Minibinder design against the bacterial antitoxin HicB

A tryptophan on a β-strand was the landmark of this site on HicB, the antitoxin of a bacterial toxin–antitoxin pair. Beside that strand lay a helix bearing both hydrophobic and acidic side chains.

Target sequence: MPVDRYTYSVAWTSEANEHVATCLEFPSLSWLGEDEIEALRGIRSLVAETVEDMRANGEAVPAPSSARDSGQRPTE

Starting binder, 87 residues: QLRPAIYVDVDAGYVYVRLGGQYIRIRLPKVETEEERELVRRRIRELAEVAGGEGVYVDSEPVPPAPIAEFERNYRVTLKIIRRYLQ

The binder's third strand paired with the target strand carrying Trp31, while its second helix faced the target's Leu46, Glu49, Thr50 and Asp53. All structures and effects on binding were predicted from computer models, not measured. Each mutant was compared with the parent sequence, meaning the best design up to that point. Changes always refer to binder residues.

1. Arg27 to Ala, in the third strand, ranked higher. Arginine had touched target Pro27 and hydrogen-bonded to its backbone. Alanine gave that up but kept the backbone pairing and side-chain contact with target Ser28, suggesting that the pairing mattered more than a long, flexible side chain. The change was carried forward.

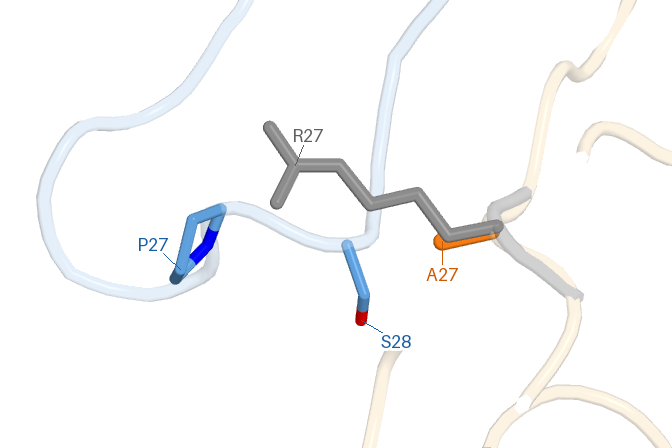
Arg27 to Ala near target Pro27 and Ser28, with the old side chain gray, the new one orange and target residues blue. These views use one predicted model apiece and draw its polar contacts as dashes; the text counts only contacts that most of the models share.

2. Gln22 to Gly in the third strand, with Glu70 to Thr in the second helix, was predicted to boost binding. Glycine lost glutamine's hydrogen bond and packing with target Trp31. Threonine traded a hydrogen bond to target Ser28 for contact with target Glu76, which also gained a salt bridge from binder Arg73. Binder Lys80 switched its bridge from target Glu49 to Asp53. Removing a negative charge near an acidic surface may have helped, but neither change was tested alone. Both were kept.

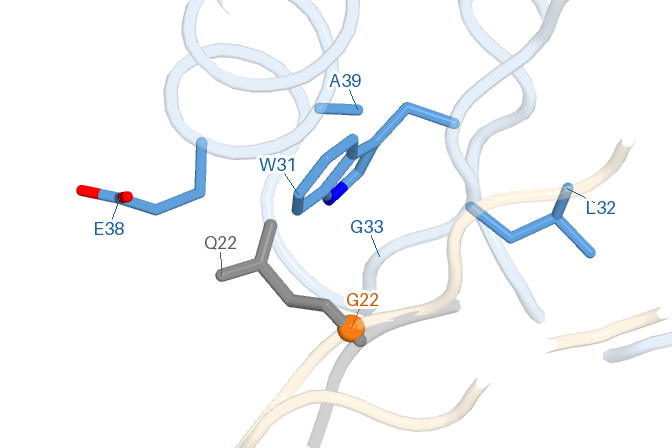
Gln22 to Gly near target Trp31, Leu32 and Gly33.

3. With Ile81 to Val, in the second helix, predicted affinity decreased. Isoleucine had rested against target Leu46 and Glu49, whereas valine, one carbon smaller, only grazed them. The position seemed to need the extra reach, and isoleucine stayed.

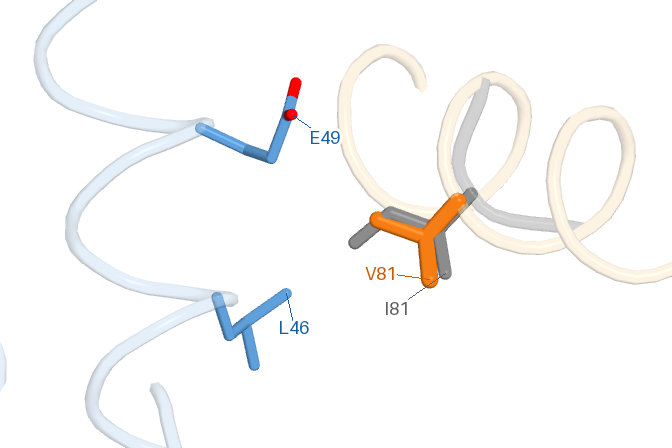
Ile81 to Val beside target Leu46 and Glu49.

4. Asn74 to Gln, also in the second helix, ranked far lower and was dropped. Glutamine still touched target Leu29, but its hydrogen bond went to the backbone of target Ser28. Binder Ala27 lost its pairing with that serine, and binder Arg25 lost a backbone hydrogen bond to target Ser30. The longer side chain probably disturbed the neighboring strand pairing.

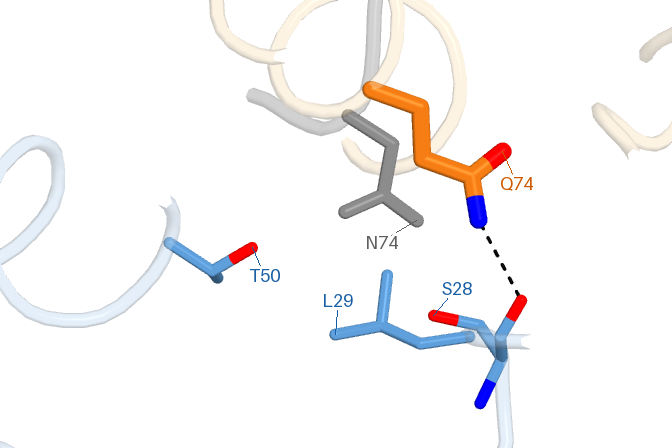
Asn74 to Gln among target Ser28, Leu29 and Thr50.

5. Pro67 to Gln, in the loop before the second helix, was predicted to diminish binding. Proline had only brushed target Thr75, and glutamine made no lasting contact. So small a difference explained little, although proline's rigidity may have steadied the loop. The parent sequence was retained.

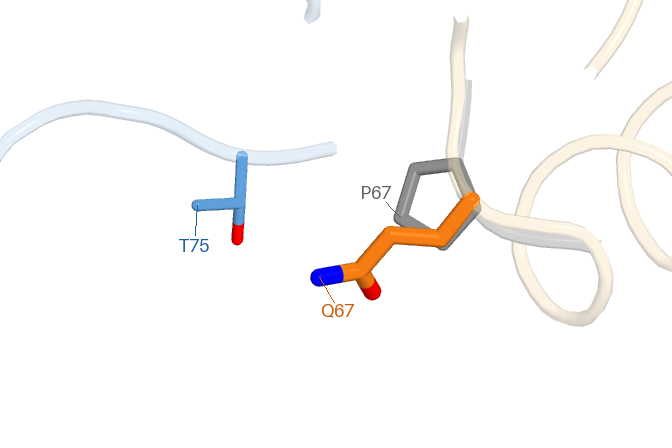
Pro67 to Gln near target Thr75.

6. For Gly22 to Gln together with Ile81 to Arg, predicted affinity was much lower. Glutamine recovered its contacts with target Trp31. Arginine touched target Leu46, hydrogen-bonded to target Ser45 and formed a salt bridge with target Glu49. Burying part of a charged side chain against leucine may have cost more than these bonds repaid, but the effects of the two changes could not be separated. Neither was kept.

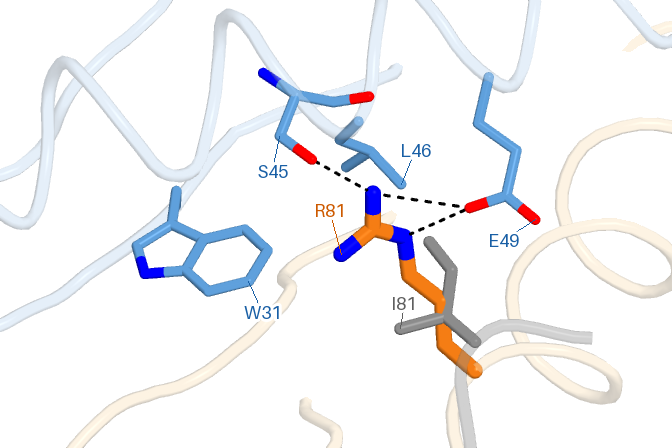
Ile81 to Arg with target Trp31, Ser45, Leu46 and Glu49.

7. The mutant combining Tyr23 to Phe in the third strand and Arg73 to Lys in the second helix ranked lower. Phenylalanine preserved the backbone pairing and packing with target Leu32. Lysine, like arginine, lay against target Thr50 and Met54 and bridged to target Glu59 and Glu76. The contacts did not account for the decline, and both changes were discarded.

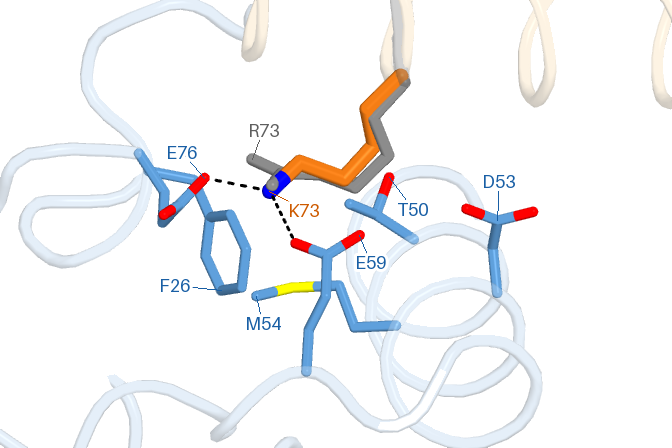
Arg73 to Lys among target Thr50, Met54, Glu59 and Glu76.

8. Predicted affinity decreased with Pro67 to Ala plus Arg84 to Leu. Alanine lost the faint loop contact with target Thr75. Leucine, late in the second helix, could not replace arginine's salt bridge to target Glu49, although binder Lys80 moved there from target Asp53. Either change could have been responsible, and the parent sequence stood.

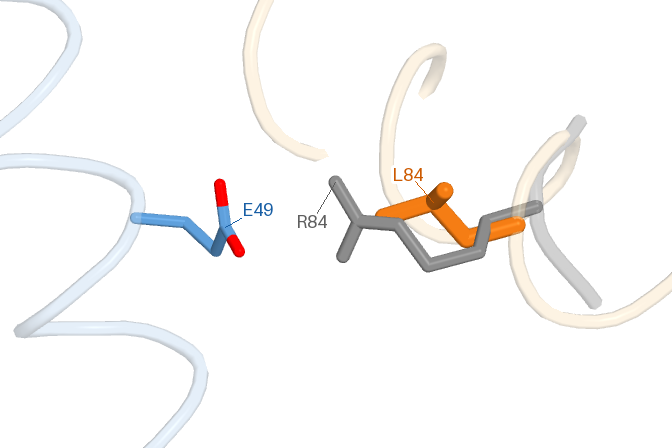
Arg84 to Leu near target Glu49.

9. Arg76 to Thr, in the second helix, ranked lower and was set aside. Arginine had lain against target Asp53 and formed a salt bridge with it, while the short, neutral threonine hardly reached it. This acidic spot appeared to favor a long, positively charged partner.

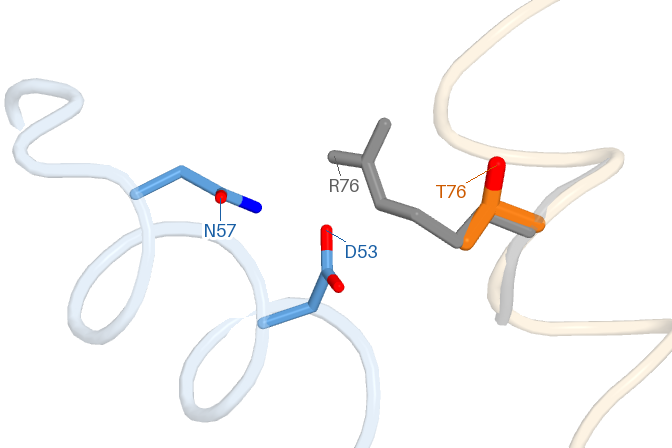
Arg76 to Thr facing target Asp53 and Asn57.

10. Gly22 to Val with Asn74 to Tyr was predicted to diminish binding sharply. Valine added contact with target Trp31. Tyrosine spread across target Ser28, Leu29, Thr50 and Glu76 but lost the hydrogen bond to Ser28, and binder Lys80 and Ile81 lost contacts with target Asp53 and Glu49, respectively. Crowding at position 74 would fit the glutamine result, though valine may have contributed. Neither change was carried forward.

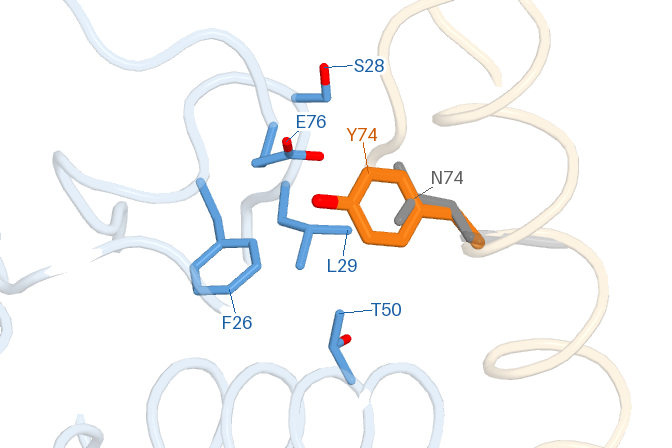
Asn74 to Tyr among target Ser28, Leu29, Thr50 and Glu76.

11. Predicted affinity increased with Pro64 to Glu, in a binder loop. Neither residue made sustained contact with the target, and elsewhere binder Arg76 merely lost its packing against target Asp53. The contacts offered no explanation for the gain. This mutant became the parent sequence.

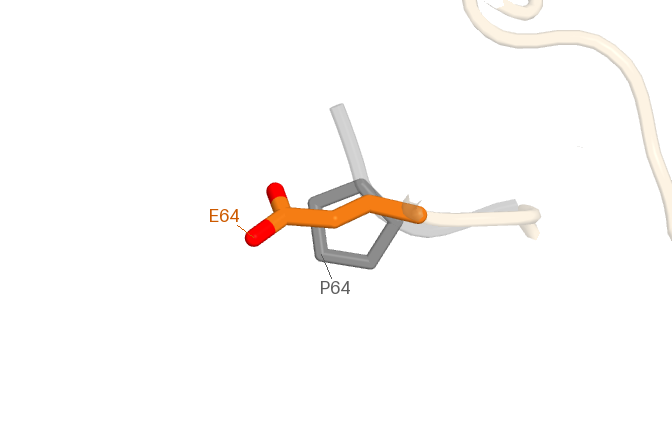
Pro64 to Glu, with no target residue close enough to be drawn.

12. Gly22 to Pro combined with Arg84 to Gln ranked about level with the parent sequence, which was retained. Proline and binder Leu19 both settled against target Trp31. Glutamine lost the salt bridge to target Glu49, while binder Lys80 left target Asp53 for Glu49 and Glu52. Gains may have offset losses, or the bridge from position 84 may have been dispensable.

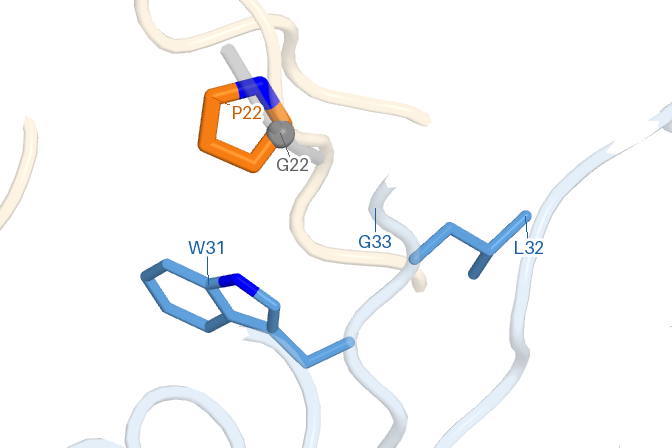
Gly22 to Pro beside target Trp31, Leu32 and Gly33.

13. Leu19 to Gly, in the second strand, left predicted affinity essentially unchanged and was not adopted. Both residues only skimmed target Trp31, so the leucine probably added little to this interface. Shifts elsewhere, including a new salt bridge from binder Arg3 to target Glu18, brought no net benefit.

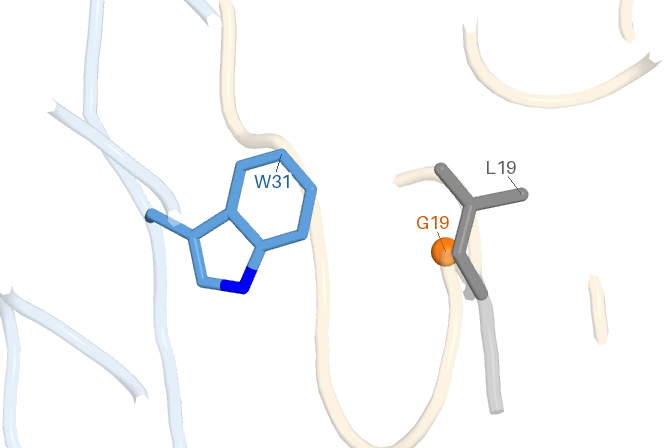
Leu19 to Gly near target Trp31.

14. With Arg25 to His, in the third strand, predicted affinity was lower. Histidine kept the backbone pairing with target Ser30, a hydrogen bond to it, and contact with target Leu32. It lacked arginine's additional backbone hydrogen bond to Ser30, perhaps because the shorter, stiffer side chain fitted differently. Arginine was retained.

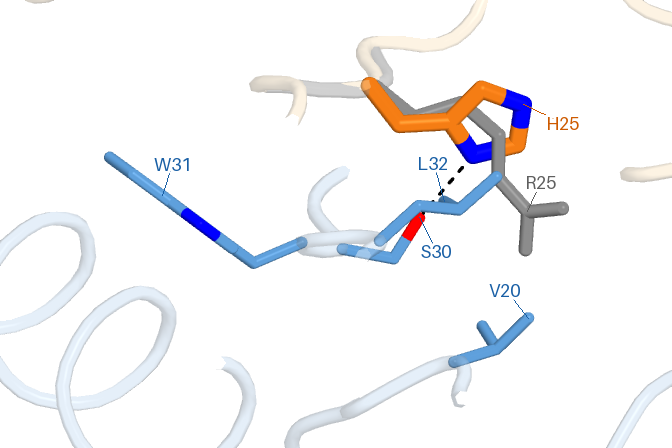
Arg25 to His with target Val20, Ser30, Trp31 and Leu32.

15. Gly21 to Met, in the loop before the third strand, made no appreciable difference to the ranking. Like glycine, methionine stayed at the fringe of target Gly33 and Glu34, apparently finding no pocket to fill. The change was not kept.

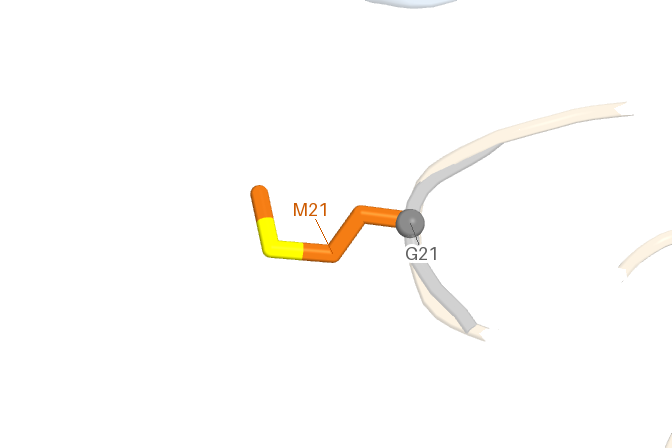
Gly21 to Met, with no target residue close enough to be drawn.

16. Gly21 to Ala also ranked about the same. Alanine kept a glancing contact with target Gly33 and lost the one with target Glu34. Together with methionine, this suggested a tolerant position at the edge of the interface. The parent sequence remained as it was.

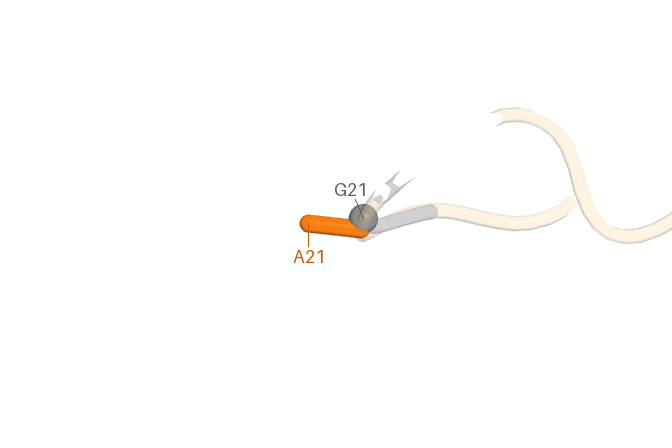
Gly21 to Ala, with no target residue near enough to show.

The best design overall was mutant 11, carrying Gln22 to Gly, Arg27 to Ala, Pro64 to Glu and Glu70 to Thr. It ranked far higher than the starting binder, and its interface was modelled with confidence.

Final sequence: QLRPAIYVDVDAGYVYVRLGGGYIRIALPKVETEEERELVRRRIRELAEVAGGEGVYVDSEPVEPAPIATFERNYRVTLKIIRRYLQ

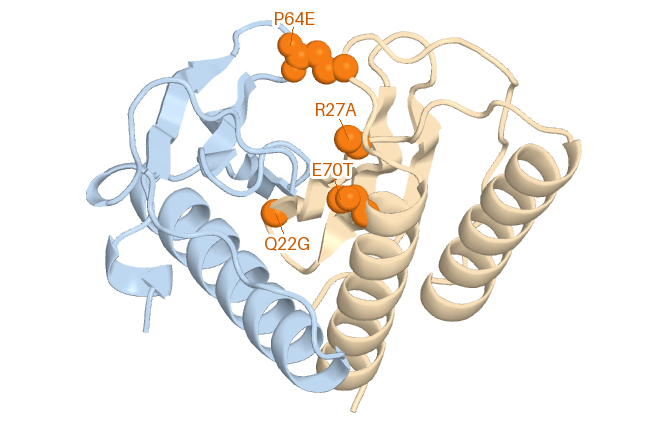
The final complex, with the target pale blue, the binder pale orange and side chains that differ from the start as orange spheres.

The predictions favored a binder that paired its backbone with target Ser28, Ser30 and Leu32, here through Ala27, Arg25 and Tyr23, while Ile24 covered target Trp31 and Leu46. Alanine was preferred to arginine at position 27, and arginine to histidine at 25. Extra contact with target Trp31 from position 22 never came with a predicted gain, though it was only tried alongside other changes.

On the binder's helix, the predictions favored compact, polar Asn74 against target Ser28, and the full hydrophobic reach of Ile81, which lay beside Val77 on the target helix. Long basic side chains suited the acidic surroundings: Arg73 met target Glu59 and Glu76, Arg76 and Lys80 met target Asp53, and Arg84 met target Glu49, although the need for Arg84 was uncertain. Neutral Thr70 belonged to a favored pair of changes, and the binder's loop did best with Glu64 and Pro67 for reasons the contacts left unclear. The changes to avoid, on these predictions, were enlarging Asn74, shrinking Ile81 or possibly giving it a charge, replacing Pro67, and putting a short neutral residue in place of Arg76.